# Interface mutations in a nanobody against a probable uroporphyrin-III C-methyltransferase

Target, a probable uroporphyrin-III C-methyltransferase: MTARIKRVYEEAEASDGYRVLVDRLWPRGVSKERAEIDEWLKDVAPSPDLRTWFGHRPERFEEFAERYAAELDGSPALEHLRELVGEHDTVTLVIAAKDPEHNHGLVLLDQL

Starting nanobody (numbered sequentially, not by an antibody scheme): QWQLVESGGGLVQAGGSLRLSCTASGFTVSGHLMGWYRQTAGNEREWVAFITIFGFTRYADSVKGRFTISRDNAKNTVYLQMNSLKPEDTAVYYCAAADKGVFSTYAEDYPYWGQGTPVTVSS

This is the structural model for those sequences.
Amino acid sequence: MTARIKRVYEEAEASDGYRVLVDRLWPRGVSKERAEIDEWLKDVAPSPDLRTWFGHRPERFEEFAERYAAELDGSPALEHLRELVGEHDTVTLVIAAKDPEHNHGLVLLDQL
Amino acid sequence: QWQLVESGGGLVQAGGSLRLSCTASGFTVSGHLMGWYRQTAGNEREWVAFITIFGFTRYADSVKGRFTISRDNAKNTVYLQMNSLKPEDTAVYYCAAADKGVFSTYAEDYPYWGQGTPVTVSS
Repeated sequence: MTARIKRVYEEAEASDGYRVLVDRLWPRGVSKERAEIDEWLKDVAPSPDLRTWFGHRPERFEEFAERYAAELDGSPALEHLRELVGEHDTVTLVIAAKDPEHNHGLVLLDQL
Repeated sequence: QWQLVESGGGLVQAGGSLRLSCTASGFTVSGHLMGWYRQTAGNEREWVAFITIFGFTRYADSVKGRFTISRDNAKNTVYLQMNSLKPEDTAVYYCAAADKGVFSTYAEDYPYWGQGTPVTVSS
């Protein structure tokens, strides 16, 4: 099995496999046709309060990762995502965030 | 240039232990999914274990409970502690690194490989 992260603004490729949008809000400036999302799993995204607190601030990423992992503990959305990863050769977690080093997708990959 | 160098292989009797080391240069091990694979003659490389960037570990069923992957970031090194070794564990063991943002047991998702360190477990 393989799971990977890709930005929604990068071109979709057949090698992406099953494409899951893991943001709570639909990405700005991207049509559903162009995004080629197979499933929008908004409930696996960080809570609005946690997302706002993090505010894309890299210095907060370590604490963000801990708090997001705690939100994911026992999450039915995370269990569903684990099922998808077990059912497909490749699942691509699609995100809008531009910082490749400090985003919720990295935390989510670790929880699979 | 990116490089992975394995060491620690050798000959050991069944029931024994070995610790393999994999030292990286040109990148930091903590920034990547790091894995161990093994290969016997005439067969494809078999996934053994990996450690994620946040330190979570996964193991193949055949080694679970006997092998432990770990990481020392200060030494830029990944280890495979192999306990309760069996003749079936005889193989060349490879260290591999995936690109950031990858969670995979498939060898094709690992662009960087070491040269391998042979392990022989005698009965």

All structures and effects on binding described here are computed estimates, and none has been tested experimentally.

## 1. F54→G

In the starting binder, F54 of CDR2 rests against target F61, A65, L106, V107 and D110, and its backbone hydrogen-bonds to D110. For the F54→G variant, predicted affinity rises sharply, making it the incumbent, the best design so far and the base for further mutations.

The binder shifts on the target, with G54 bonded backbone to backbone with target D110. Binder T52 leaves D110 for target L112, while binder I53 and F56 meet target D110 and R82, respectively. The gain may come from this rearrangement, since losing a hydrophobic contact would not by itself be expected to help.

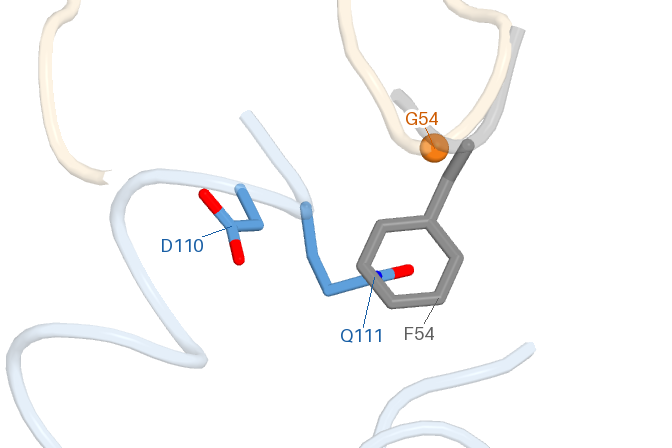
F54→G near target D110 and Q111, with the old binder laid onto the new pose (old side chain gray, new residue orange, target residues blue). The close-ups each come from a single predicted structure, whose polar contacts are dashed; the text goes by what most predictions agree on, which may be fewer bonds.

## 2. T52→H

Binder T52, in CDR2, lies against target L112. Predicted binding of the T52→H variant is severely impaired, and the incumbent stands.

The variant cannot be placed reliably on the target, so its contacts are unknown. An imidazole ring may be too bulky for a space that accommodates threonine.

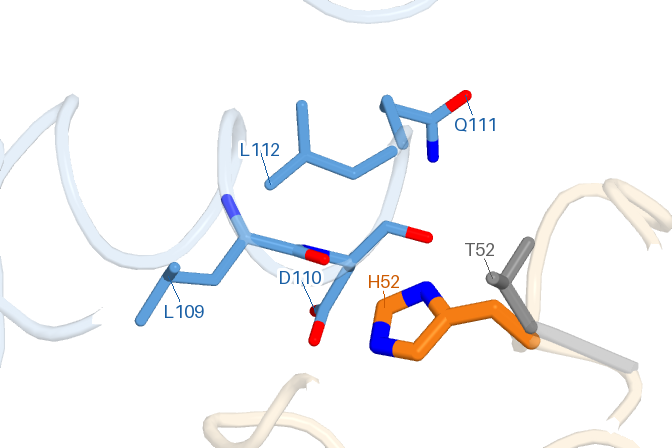
T52→H laid onto the earlier pose, beside target L109, D110, Q111 and L112.

## 3. F56→E

The ring of binder F56, also in CDR2, contacts target R82 and L112. F56→E counts as a heavy loss for predicted binding and is dropped.

No dependable binding pose emerges. Glutamate could in principle pair with target R82, but it removes nonpolar surface and brings negative charge to a loop that sits on target D110. Either effect could be responsible.

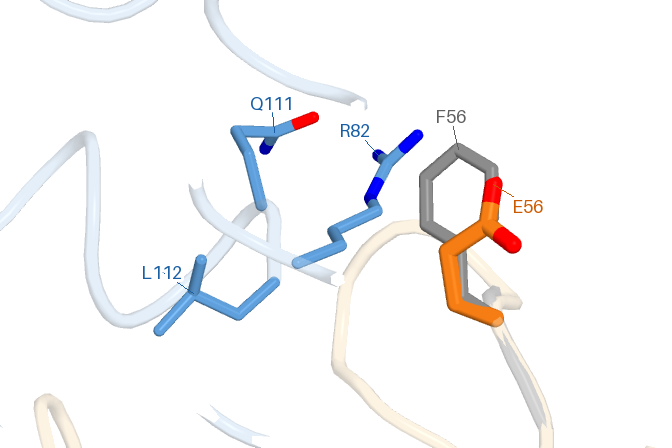
F56→E superimposed on the earlier pose, with target R82, Q111 and L112.

## 4. I53→H and R58→E

In CDR2, I53 touches target D110, and R58 hydrogen-bonds to the backbone of target R82 and L112. With I53→H and R58→E together, predicted affinity falls far below that of the incumbent, and neither is kept.

The position of the binder becomes uncertain. Glutamate cannot replace arginine as a donor to backbone carbonyls, which is a plausible cause, but the histidine may also contribute.

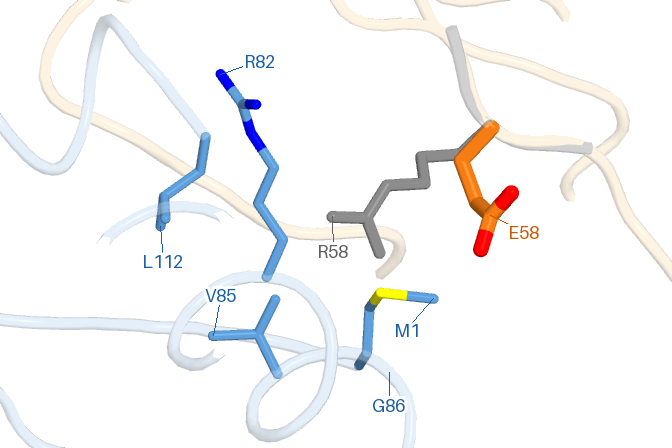
R58→E laid onto the earlier pose, among target M1, R82, V85, G86 and L112.

## 5. I53→L and Y106→L

This variant places leucine at binder I53, which contacts target D110, and at Y106 in CDR3, which leans on target T2. Modeled binding is greatly impaired, so the incumbent remains.

Binder L53 preserves the contact with target D110. Binder L106 only grazes target T2, and the backbone of binder F103 loses its hydrogen bond to that residue. These modest changes do not readily explain so large a drop, and neither leucine can be singled out.

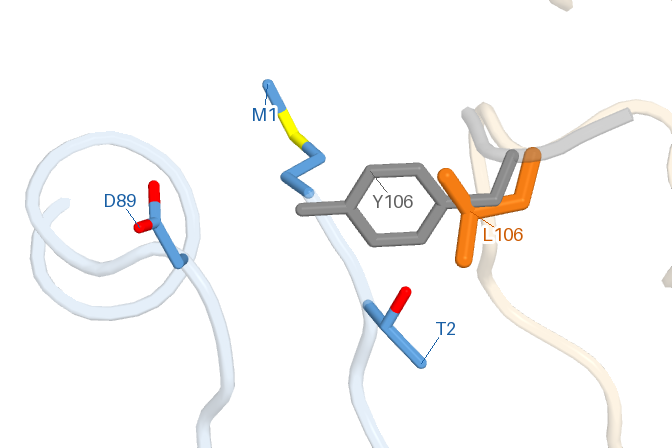
Y106→L beside target M1, T2 and D89.

## 6. Y106→K

Here binder Y106, lying against target T2, is mutated alone. Y106→K counts as a win for predicted binding and is carried forward.

The lysine makes only slight contact with target T2, and binder F103 again loses its backbone bond there. Those losses are therefore unlikely to account for variant 5 on their own. A flexible, positive side chain may suit the neighborhood of target D89, although no salt bridge appears in this model.

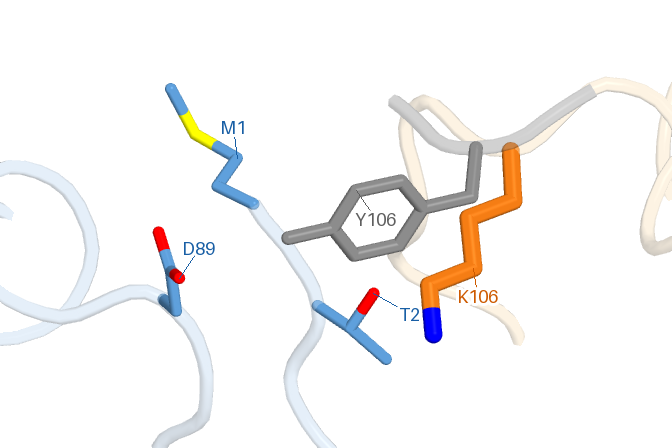
Y106→K beside target M1, T2 and D89.

## 7. G54→Q

Binder G54 forms a main-chain hydrogen bond with the backbone of target D110. For the G54→Q variant, predicted affinity falls relative to the incumbent, which is retained.

The glutamine bonds to the backbone of target D110 and touches target Q111. Binder S104 gains contact with target T2, but binder F56 parts from target L112. In this pose, accommodating the glutamine may cost more in neighboring packing than its own contacts return.

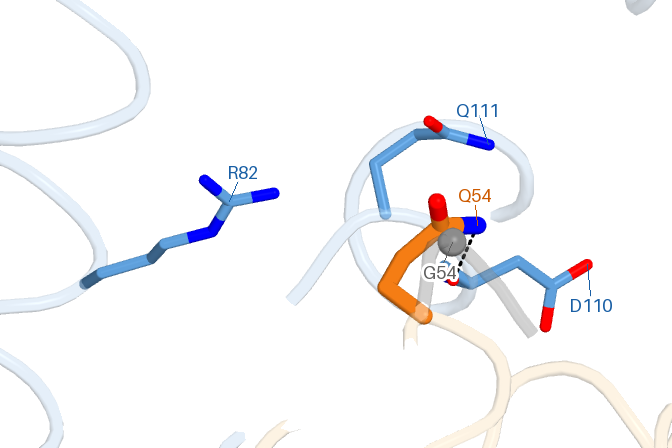
G54→Q with target R82, D110 and Q111.

## 8. F56→W

Binder F56 sits against target R82 and L112. In predicted binding, the F56→W variant is impaired, and it is set aside.

Tryptophan keeps both contacts and reaches target V85, while binder F50 meets target M1. However, the hydrogen bonds from binder G54 to target D110 and from binder R58 to target R82 disappear. The larger ring seems to add packing at the expense of CDR2's hold on the target backbone.

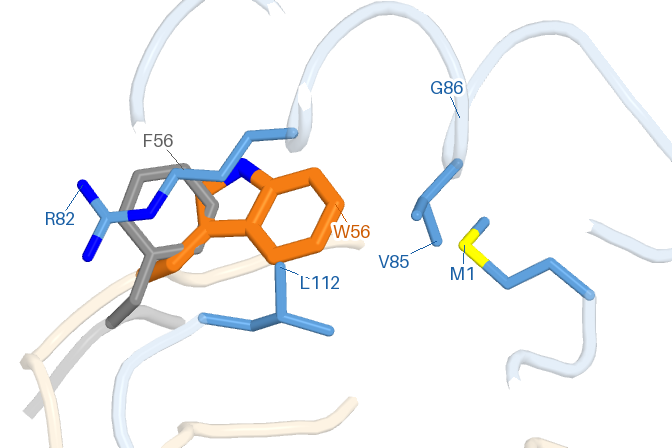
F56→W among target M1, R82, V85, G86 and L112.

## 9. G101→S and K106→R

In CDR3, the backbone of G101 hydrogen-bonds to target D110, and K106 lightly brushes target T2. With G101→S and K106→R, predicted affinity stays about level, and the incumbent is unchanged.

Binder S101 rests on target I5 and pairs with its backbone, while binder R106 bonds to target T2, T90 and the backbone of D89. The pose shifts: binder T52 trades target L112 for a hydrogen bond to D110, binder I53 moves to target L106, and binder F56 gains contact with D110 as G54 loses its bond there. Gains and losses appear to cancel.

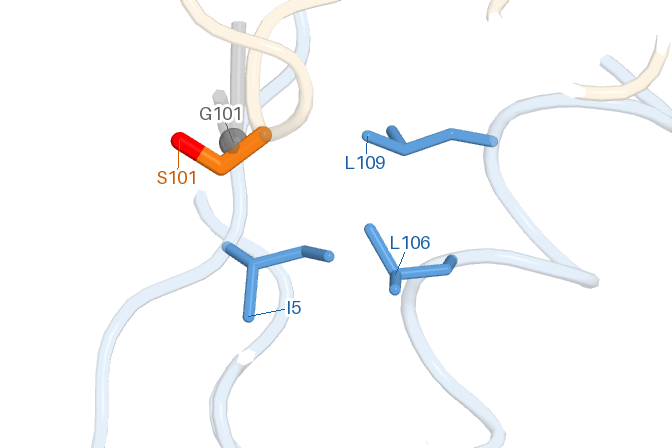
G101→S near target I5, L106 and L109, with the old binder laid onto the new pose.

## 10. G101→S and F103→L

Binder G101 bonds through its backbone to target D110. Nearby in CDR3, F103 contacts target M1, A3, V85 and L112 and pairs with the backbone of A3. Predicted binding improves with G101→S and F103→L, and both enter the incumbent.

Binder S101 again engages target I5, and binder L103 keeps the A3 pairing while nestling against target M1, L109 and L112. The pose shifts, with binder T52 and F56 engaging target D110 as I53 and G54 loosen their hold. The similar shift in variant 9 suggests that serine drives it. Leucine may fit that arrangement better than phenylalanine, but its effect is not isolated.

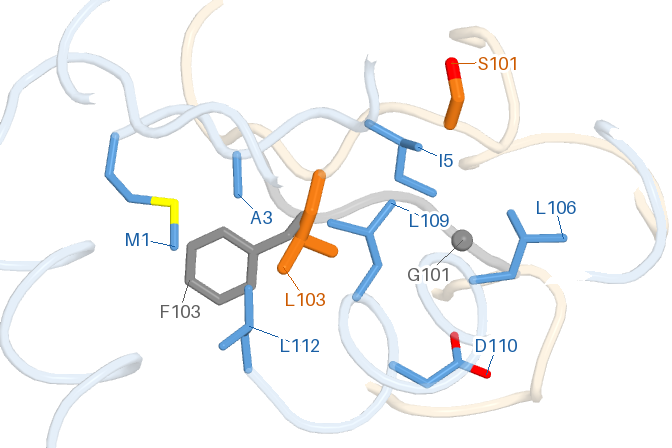
F103→L and G101→S with target M1, A3, I5, L106, L109, D110 and L112.

## 11. D109→L

Binder D109, in CDR3, hydrogen-bonds to target T2. For predicted binding, D109→L is a step down, and aspartate is kept.

Leucine still touches target T2 but cannot bond to its hydroxyl. With no other contact changes evident, the missing polar interaction is the likely cause.

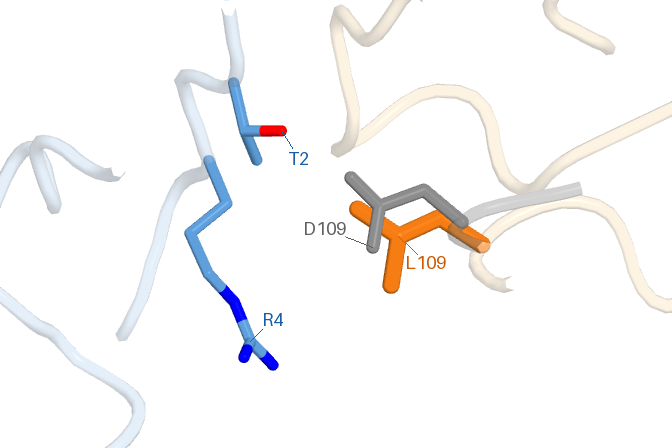
D109→L beside target T2 and R4.

## 12. L103→K and D109→Y

Binder L103 lies among target M1, L109 and L112 and pairs with target A3, while binder D109 bonds to target T2. The combination of L103→K and D109→Y counts as a major loss for predicted binding and is rejected.

Lysine retains the leucine's contacts and adds hydrogen bonds to the backbone of target L109, D110 and L112. Tyrosine touches target T2 without bonding to it. The new bonds may not repay the cost of placing a charge in nonpolar surroundings, and variant 11 suggests that removing the aspartate also hurts.

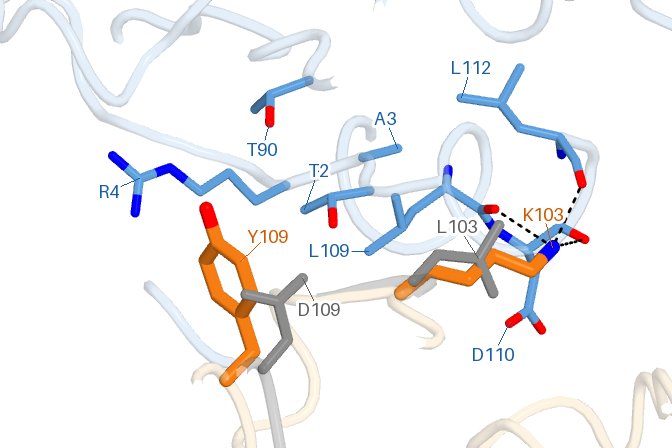
L103→K and D109→Y with target T2, A3, R4, T90, L109, D110 and L112.

## 13. F56→R and K106→Q

In the incumbent, binder F56 rests on target D110. Binder K106 now touches target M1, hydrogen-bonds to T2 and forms a salt bridge with D89. For the variant with F56→R and K106→Q, computed affinity stays roughly level, and the pair is not adopted.

Binder R56 lies on target D110 and bonds to its backbone, though close to the positive charge of target R82. Binder Q106 scarcely reaches target M1 and T2. A gain at one site may offset a loss at the other, or both mutations may be nearly neutral.

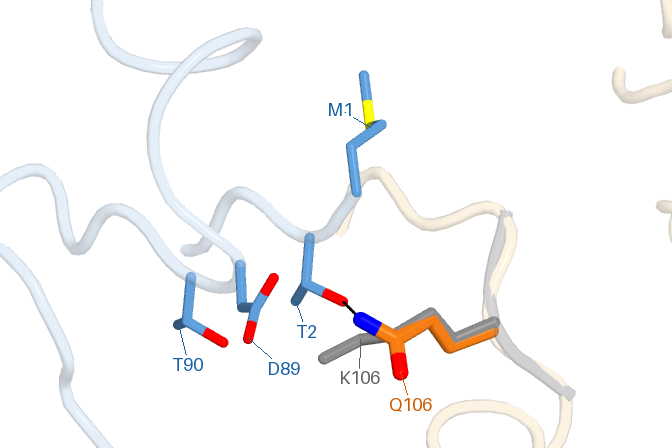
K106→Q near target M1, T2, D89 and T90.

## 14. R58→V and V102→F

Binder R58 hydrogen-bonds to the backbone of target L112, and V102 in CDR3 makes glancing contact with target T2, A3, R4 and L109. Predicted binding is strongly impaired by R58→V with V102→F, and both are discarded.

Valine at 58 has no stable target contact, while the phenylalanine settles against target T2 and R4. Together with variant 4, this suggests that the arginine matters. It is not mutated alone in either case, however, and the larger ring could strain CDR3.

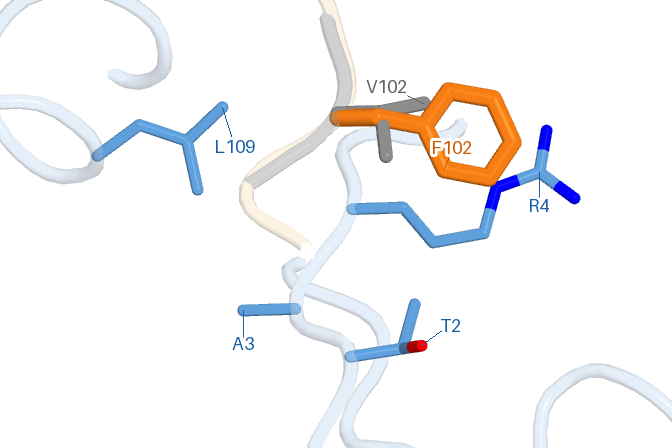
V102→F beside target T2, A3, R4 and L109.

## 15. G54→F and F56→R

Binder G54 now has only marginal contact with target D110, on which binder F56 rests. The pair G54→F and F56→R counts as a win for predicted binding, and this variant becomes the incumbent.

The restored F54 again covers target F61, A65, L106, V107 and D110, while binder R56 sits near the like charge of target R82. Burial of the hydrophobic patch is a plausible source of the gain. Because removing the same ring helps in variant 1, its value probably depends on its surroundings, which now include R56 and a changed CDR3.

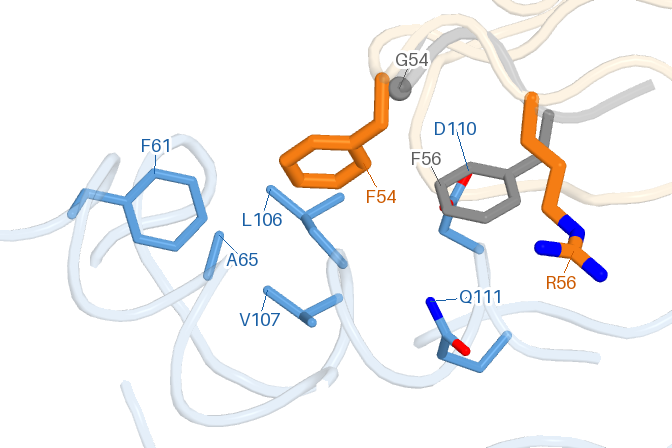
G54→F and F56→R with target F61, A65, L106, V107, D110 and Q111.

## 16. R56→Y and S101→W

Binder R56 lies near target R82, and binder S101 touches target I5 and pairs with its backbone. With R56→Y and S101→W, predicted affinity falls, and the incumbent holds.

Tyrosine contacts target D110 and Q111 and hydrogen-bonds to the latter. Tryptophan keeps the I5 interactions, extends to target P100 and L106, and bonds to the P100 backbone. Binder T52 gains packing against target D110, while binder K100 loses it against target E101. The added contacts do not explain the decline, though the indole may crowd the neighboring lysine.

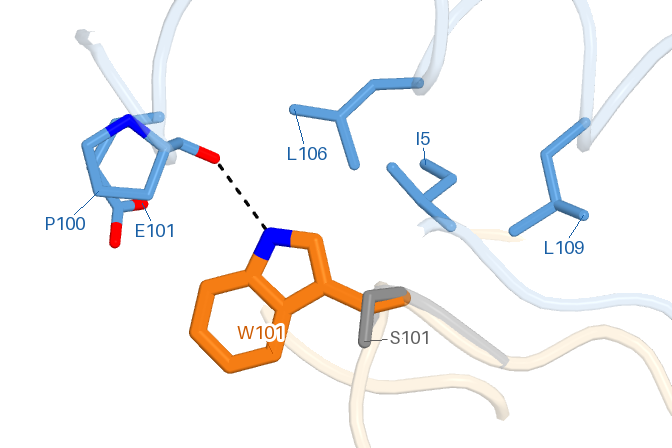
S101→W among target I5, P100, E101, L106 and L109.

## 17. S104→F

Binder S104, in CDR3, sits against target T2 and hydrogen-bonds to it and to the backbone of target M1. Modeled binding of the S104→F variant is severely impaired, so serine stays.

Phenylalanine touches target T2 but makes neither bond. Binder V102 gains contact with target R4, whereas binder K106 loses its contact with target M1 and its bond to the backbone of target D89. The small hydroxyl probably helps seat this part of the loop.

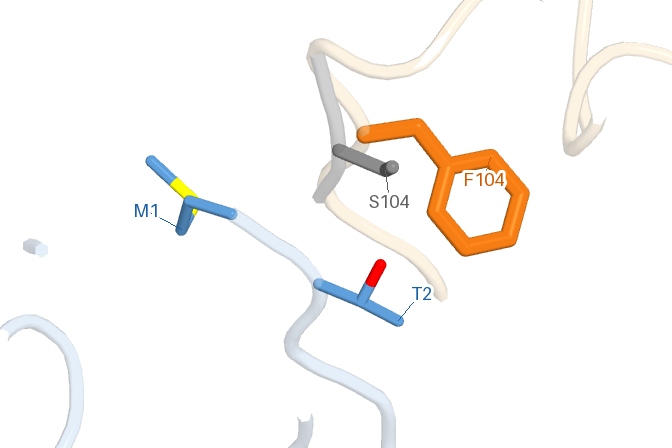
S104→F beside target M1 and T2.

## The best design and what the target favors

Variant 15 is the best overall, with predicted binding far better than that of the starting nanobody and a confidently modeled interface. It carries F56→R, G101→S, F103→L and Y106→K, with position 54 back at its original phenylalanine.

Final sequence: QWQLVESGGGLVQAGGSLRLSCTASGFTVSGHLMGWYRQTAGNEREWVAFITIFGRTRYADSVKGRFTISRDNAKNTVYLQMNSLKPEDTAVYYCAAADKSVLSTKAEDYPYWGQGTPVTVSS

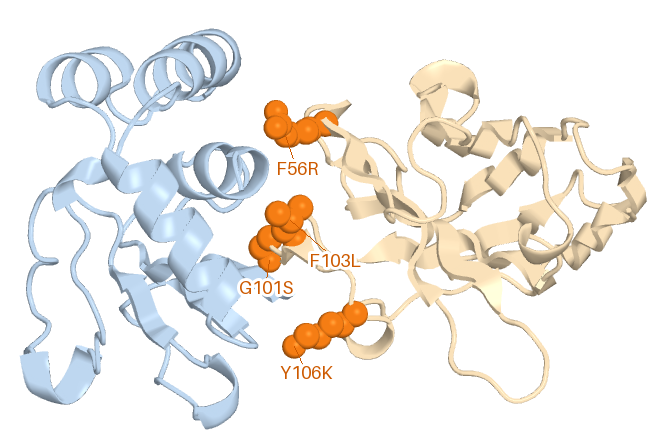
The final complex, with the target in pale blue, the binder in pale orange and side chains that differ from the start as orange spheres.

The predictions favor a CDR3 that runs along the target's N-terminal segment, with binder S101, L103 and T105 pairing backbone to backbone with target I5, A3 and M1. The preferred side chains are small at 101, nonpolar at 103 against target L109 and L112, and able to hydrogen-bond to target T2 at 104 and 109. Lysine is favored over tyrosine at binder position 106, near target D89, and binder K100 forms a salt bridge with target E101. Single mutations support the choices at 104, 106 and 109, whereas those at 101 and 103 rest on paired mutations.

In CDR2, the predictions favor threonine at 52 beside target D110 and, less certainly, retaining isoleucine at 53 and arginine at 58. Phenylalanine at 54 covers the target's helical patch of F61, A65, L106 and V107, but is favored here only alongside binder R56 and the altered CDR3.

The models argue against acidic replacements at binder positions 56 and 58, bulky rings at 52 and 104, tryptophan at 56, and probably a charge at 103. Extra contact from a larger side chain does not reliably improve predicted binding, particularly when it displaces existing hydrogen bonds.